Mutating a nanobody against the transcriptional regulator MraZ

The target is the transcriptional regulator MraZ from Zetaproteobacteria.

Target sequence: MFQGEFSNNMDEKGRVSIPAAFRDVLKSCHAEGDIIITRTPHYRCLVAYPIREWKRLQKRISTTQPSKELRAYKHIVFSSAQEFLPDRQGRVLLSPALRDYASLVRNAQFVGDGETFQIWDKEAWSKQLEASLELAQDFELGL

Starting nanobody: QVQLQESGGGLVQPGGSLRLSCAASGTIFSESQMGWYRQAPGKERELVASITADDYTEYAESVEGRFTISRDNVKNTLYLQMNSLKPEDTAMYYCRDYAAMSWGQGTQVTVSS

Co-folded model of the target and the binder:
Amino acid sequence: MFQGEFSNNMDEKGRVSIPAAFRDVLKSCHAEGDIIITRTPHYRCLVAYPIREWKRLQKRISTTQPSKELRAYKHIVFSSAQEFLPDRQGRVLLSPALRDYASLVRNAQFVGDGETFQIWDKEAWSKQLEASLELAQDFELGL
Amino acid sequence: QVQLQESGGGLVQPGGSLRLSCAASGTIFSESQMGWYRQAPGKERELVASITADDYTEYAESVEGRFTISRDNVKNTLYLQMNSLKPEDTAMYYCRDYAAMSWGQGTQVTVSS
Repeated sequence: MFQGEFSNNMDEKGRVSIPAAFRDVLKSCHAEGDIIITRTPHYRCLVAYPIREWKRLQKRISTTQPSKELRAYKHIVFSSAQEFLPDRQGRVLLSPALRDYASLVRNAQFVGDGETFQIWDKEAWSKQLEASLELAQDFELGL
Repeated sequence: QVQLQESGGGLVQPGGSLRLSCAASGTIFSESQMGWYRQAPGKERELVASITADDYTEYAESVEGRFTISRDNVKNTLYLQMNSLKPEDTAMYYCRDYAAMSWGQGTQVTVSS
């Protein structure tokens, strides 16, 4: 389970370290250290999937009723999806297309989201966190 | 559709050399991280070497100093120069294109006297 927020700087080539806490989660899942990184239609950020979670998403989509909304979702999520093998220092080299979508230049924020994690421009994340606080203030989780 | 075709395998004596090639047809080779994997009979497929789009390389400890991964983004071709080959290097060698999430069909390398 990916939890927490971590900042790492991206270099001018687009290389950025995955936080150690998230690398530990990848190792605990006993999968190869590979991850799939792609866009999400919900925010201008990236989502990173362990291989097992990516396969689960693919299966869920294959059993979902076709619609123009589902096709649009697939265009955003599947067409830019790329697998990455982090190096020994936990770094991945993000493609220009992925960086452009999320406006990633230097300061990246890694945000745990349970089975996946997100990669944001750090300032954009701060703004989103404020927006999320406003939406969540009156929400009660039905447990 | 990405296609990967390995070549350059064969039979070689210990201490010998081979150069593997992987020809890729696809639109994003120059932006893709690439790798060579190998699988000996009865063993799991293992990473041999990887190379990023900007030529950053890593090697398995068992091959470091003997093998060199390289790429030609004009020809869309990945290479593995294998020197000082040992019998334990005997395996089927596979090309991996990480961005396309694709495997080649493999090329056999056999090191024996």

Nothing here has been assayed, so every structure and every effect on binding is a model's prediction.

The first mutant is A53L/Y98G, with the starting nanobody as the reference (numbering is sequential along each chain, not an antibody scheme). Binder Ala53 in CDR2 only grazes target Leu93. Tyr98 in CDR3 rests against target Glu83 and Leu85 and shares a backbone hydrogen bond with Glu83. With these two mutations, predicted affinity falls sharply. The model finds no reliable pose. Glycine removes side-chain packing and loosens the backbone, which could explain it, but either mutation may be responsible.

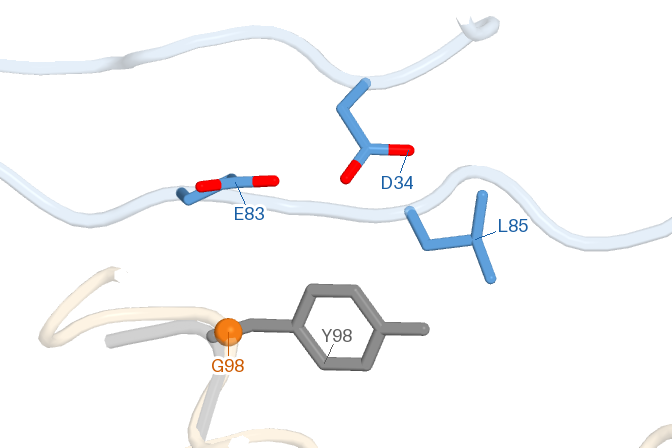
Y98G laid onto the reference pose, with the old side chain in gray, the new residue in orange and target Asp34, Glu83 and Leu85 in blue. In every panel, a dashed line is a polar contact in that particular model; some don't hold up in repeat predictions, and the text doesn't count them.

Y98R changes only that tyrosine beside target Glu83 and Leu85. Modeling suggests that the binder loses much of its affinity. No convincing complex emerges. A positive charge near Glu83 looks attractive, but it probably cannot replace nonpolar contact with Leu85.

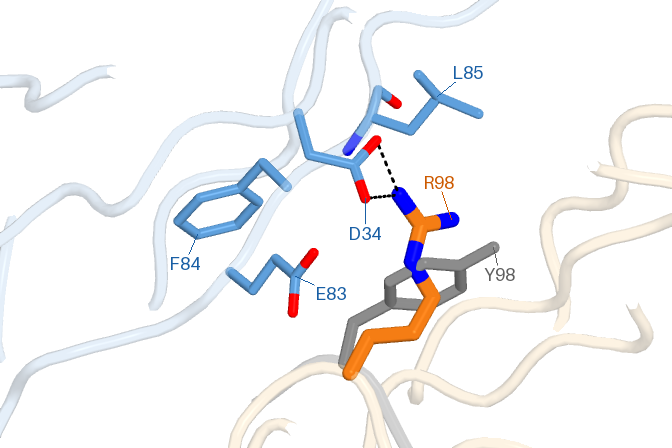
Y98R beside target Asp34, Glu83, Phe84 and Leu85.

Y98K/A99D replaces the same tyrosine along with its neighbor Ala99, which touches target Gln82. The pair is expected to lower affinity greatly. The binder's placement becomes uncertain. Lysine may suit Leu85 poorly, and the aspartate may be repelled by target Glu83, though their effects cannot be separated.

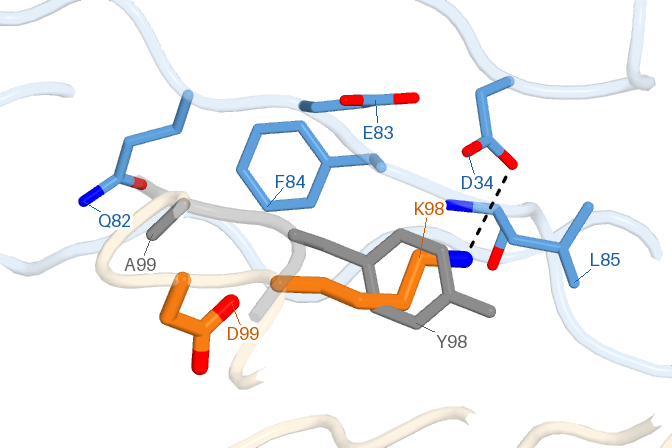
Y98K/A99D with target Gln82, Glu83, Phe84 and Leu85.

Q33M/M101W alters two loops. Gln33 in CDR1 lies against target Leu85 and hydrogen bonds to its backbone, while Met101 in CDR3 sits among target Ile36, Ala81 and Glu83. For this mutant, predicted binding is greatly diminished. There is no dependable pose to inspect. Methionine cannot reproduce glutamine's side-chain hydrogen bonding, and tryptophan may be too bulky at 101, so both are suspects.

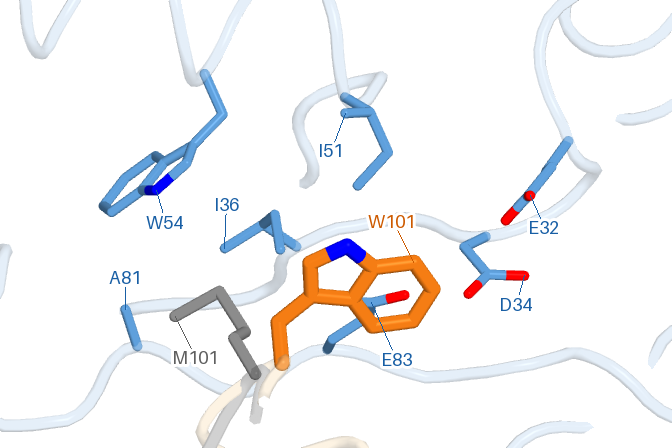
M101W laid onto the reference pose near target Ile36, Trp54, Ala81 and Glu83.

Y98N puts a small amide where the tyrosine ring meets target Glu83 and Leu85. Computed affinity after the mutation: much reduced. The model cannot settle on a binding mode, perhaps because asparagine is too short and polar to cover that surface.

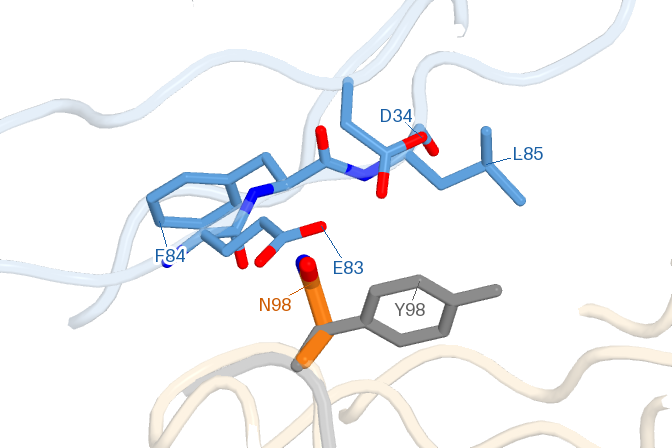
Y98N overlaid on the reference pose with target Glu83, Phe84 and Leu85.

E31K/E58L removes two binder acids. Glu31 in CDR1 just brushes target Ser95 and Pro96. Glu58 in CDR2 contacts target Asp87, despite their like charges, and Arg88, whose backbone it hydrogen bonds. This variant is one to drop, as it is predicted to bind far worse. It yields no trustworthy structure. Losing the hydrogen bond may cost more than relieving the repulsion gains, but E31K could also contribute.

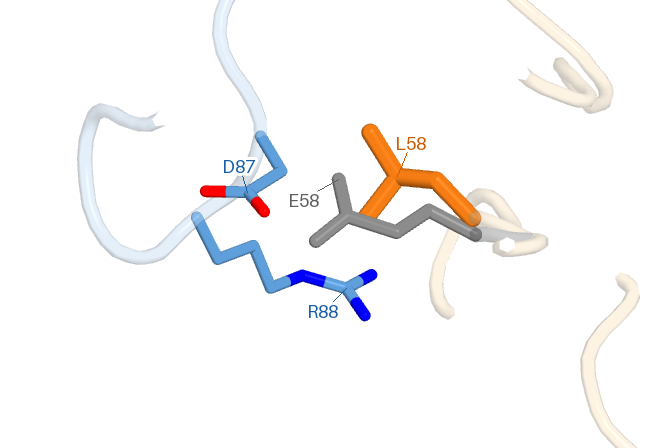
E58L overlaid on the reference pose with target Asp87 and Arg88.

Y98L trades the ring against target Glu83 and Leu85 for an aliphatic side chain. With this mutation, the binder's modeled affinity falls steeply. No pose is well supported. Hydrophobicity alone at 98 is apparently not enough on this reference.

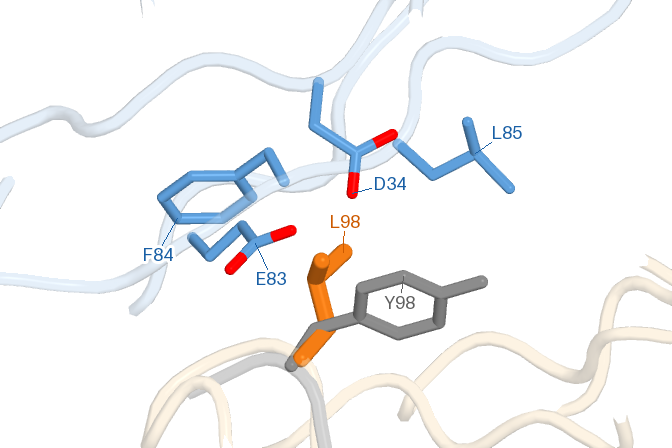
Y98L laid onto the reference pose beside target Glu83, Phe84 and Leu85.

M101K puts a charge on the binder position that touches target Ile36, Ala81 and Glu83. Modeling suggests a large loss of affinity. The binder is no longer placed with confidence. Lysine could in principle pair with Glu83, but Ile36 and Ala81 likely make poor surroundings for a charged tip.

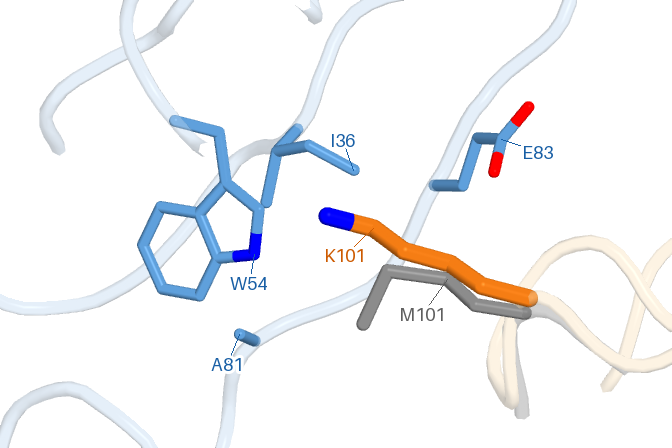
M101K overlaid on the reference pose among target Ile36, Trp54, Ala81 and Glu83.

D54N changes a CDR2 aspartate that forms salt bridges with target Lys13 and Arg15 and also touches Leu93. The mutation is expected to lower affinity severely. The model offers no firm arrangement. Since asparagine keeps nearly the same shape, the missing negative charge is the likely cause.

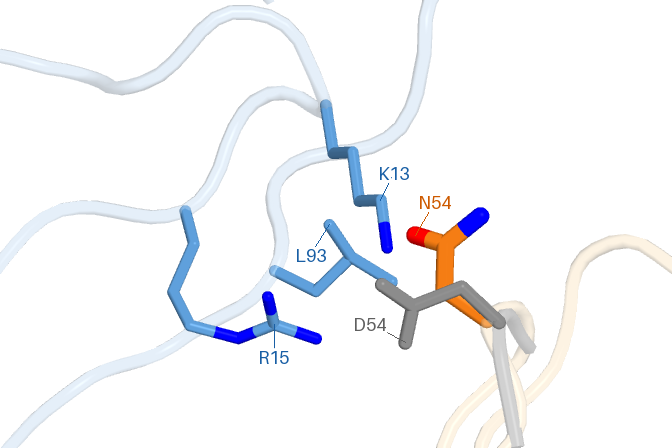
D54N laid onto the reference pose with target Lys13, Arg15 and Leu93.

T52M lengthens a CDR2 residue that scarcely reaches target Arg15 and Leu93. In this mutant, predicted binding is greatly enhanced. Met52 now lies against Leu93, suggesting that a longer, flexible, nonpolar side chain fills space that threonine leaves open. T52M becomes the reference.

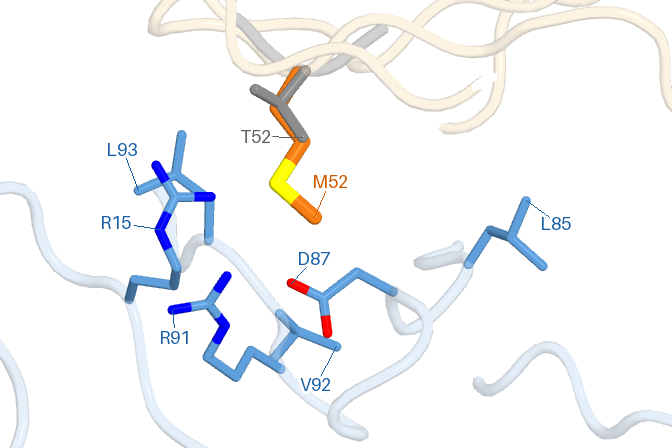
T52M with target Arg15, Leu85, Asp87, Arg91, Val92 and Leu93.

Y98I, added to T52M, replaces the tyrosine that contacts target Leu85 and bonds to the backbone of Glu83. Predicted affinity after the mutation: improved. Ile98 touches target Phe84 as well as Glu83 and Leu85. The backbone hydrogen bond to Glu83 moves to binder Ala99, and binder Arg96 gains a salt bridge with target Asp34. Isoleucine's beta-branched shape may suit a loop running alongside this target strand. However, the earlier substitutions at 98 all lack Met52, so the contrast with leucine could reflect the background as much as the shape. The reference is now T52M/Y98I.

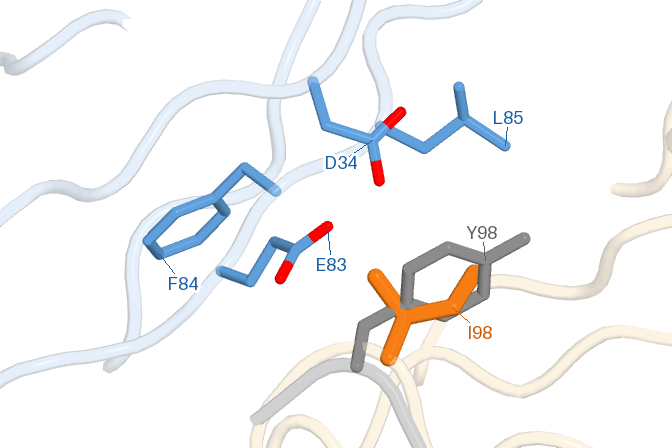
Y98I beside target Asp34, Glu83, Phe84 and Leu85.

A53W/R96Y introduces two aromatics. Binder Ala53 makes only glancing contact with target Leu93, whereas Arg96 in CDR3 forms salt bridges with target Asp34 and Glu83. The variant is dropped, with far worse binding predicted. Its pose is unresolved. Tyrosine cannot form those salt bridges and tryptophan may crowd Leu93, but neither is tested alone.

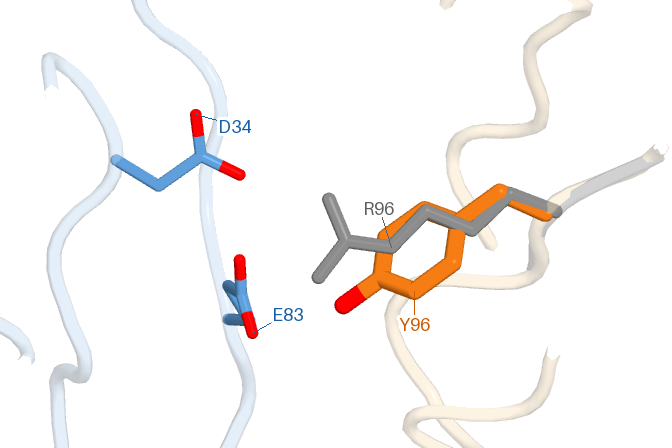
R96Y overlaid on the reference pose with target Asp34 and Glu83.

D54T puts a small hydroxyl side chain in place of the aspartate paired with target Lys13 and Arg15. Modified this way, the binder sees its computed affinity fall a long way. No credible complex is found, even with Met52 and Ile98 present. As with asparagine, polarity seems no substitute for charge.

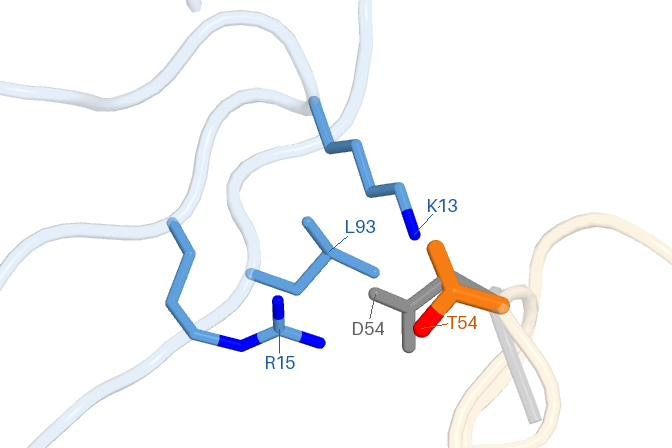
D54T laid onto the reference pose near target Lys13, Arg15 and Leu93.

D54W places a large ring at the same spot, where the aspartate meets target Leu93 and the two basic residues. Modeling suggests that the binder loses affinity heavily. The binding mode is again uncertain. Any added contact with Leu93 presumably fails to repay the lost salt bridges, and the ring may not fit.

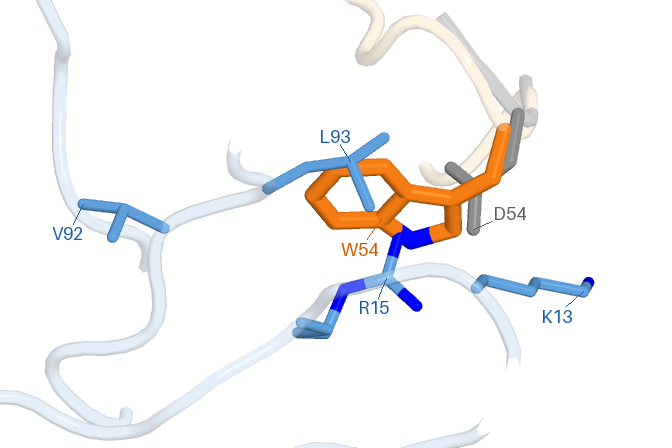
D54W overlaid on the reference pose with target Lys13, Arg15, Val92 and Leu93.

Y59D/R96K changes Tyr59 in CDR2, whose backbone hydrogen bonds to target Arg88, and Arg96, the partner of target Asp34 and Glu83. Together the mutations are expected to raise affinity. Asp59 keeps the backbone bond, Lys96 keeps the salt bridge to Glu83 but not to Asp34, and binder Glu58 gains a salt bridge with Arg88. Extra negative charge near Arg88 may help while lysine preserves the positive charge at 96, though neither mutation can be credited alone. Both are carried forward.

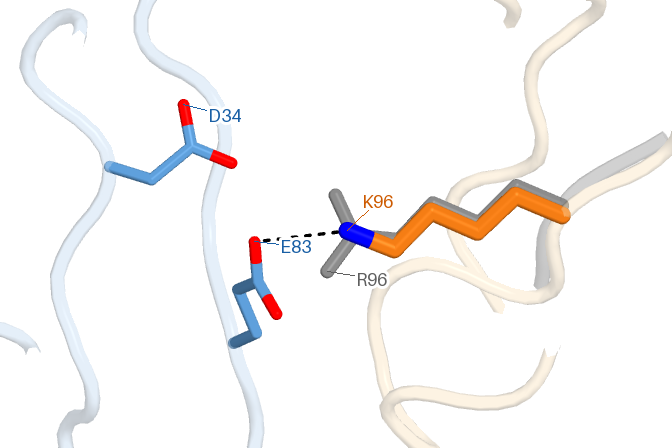
R96K with target Asp34 and Glu83.

The best design overall is T52M/Y59D/R96K/Y98I, which has a confidently modeled interface and is predicted to bind far better than the starting nanobody.

Final sequence: QVQLQESGGGLVQPGGSLRLSCAASGTIFSESQMGWYRQAPGKERELVASIMADDYTEDAESVEGRFTISRDNVKNTLYLQMNSLKPEDTAMYYCKDIAAMSWGQGTQVTVSS

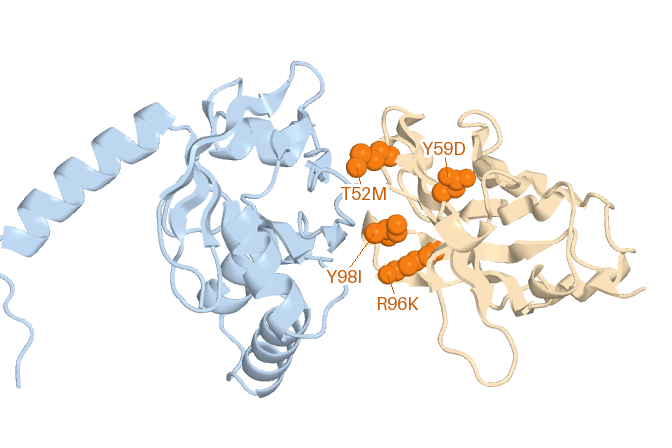
The whole final complex, with the target in pale blue, the binder in pale orange and the side chains that differ from the start as orange spheres.

Against MraZ, the predictions favor nonpolar contact with the target's strands, flanked by complementary charges. The clearest gain is methionine at binder position 52, which reaches target Leu93 and, in the final model, Asp87. With it in place, isoleucine is favored at 98, lying along target Glu83, Phe84 and Leu85, while binder Ala99 supplies the backbone hydrogen bond. Binder Met101 covers target Ile36, and binder Gln33 and framework Leu47 contact target Leu85, though these last two are never varied alone.

For charge, the predictions favor aspartate at 54 facing target Lys13 and Arg15, a positive residue at 96 facing target Glu83, and acids at 58 and 59 near target Arg88. The evidence for 58, 59 and 96 comes only from double mutants. They argue against neutral replacements for Asp54, lysine at 101, and, at least on the starting background, arginine, asparagine or leucine at 98. Glycine or lysine at 98 and tryptophan at 53 or 101 also look risky, although each appears only alongside another mutation.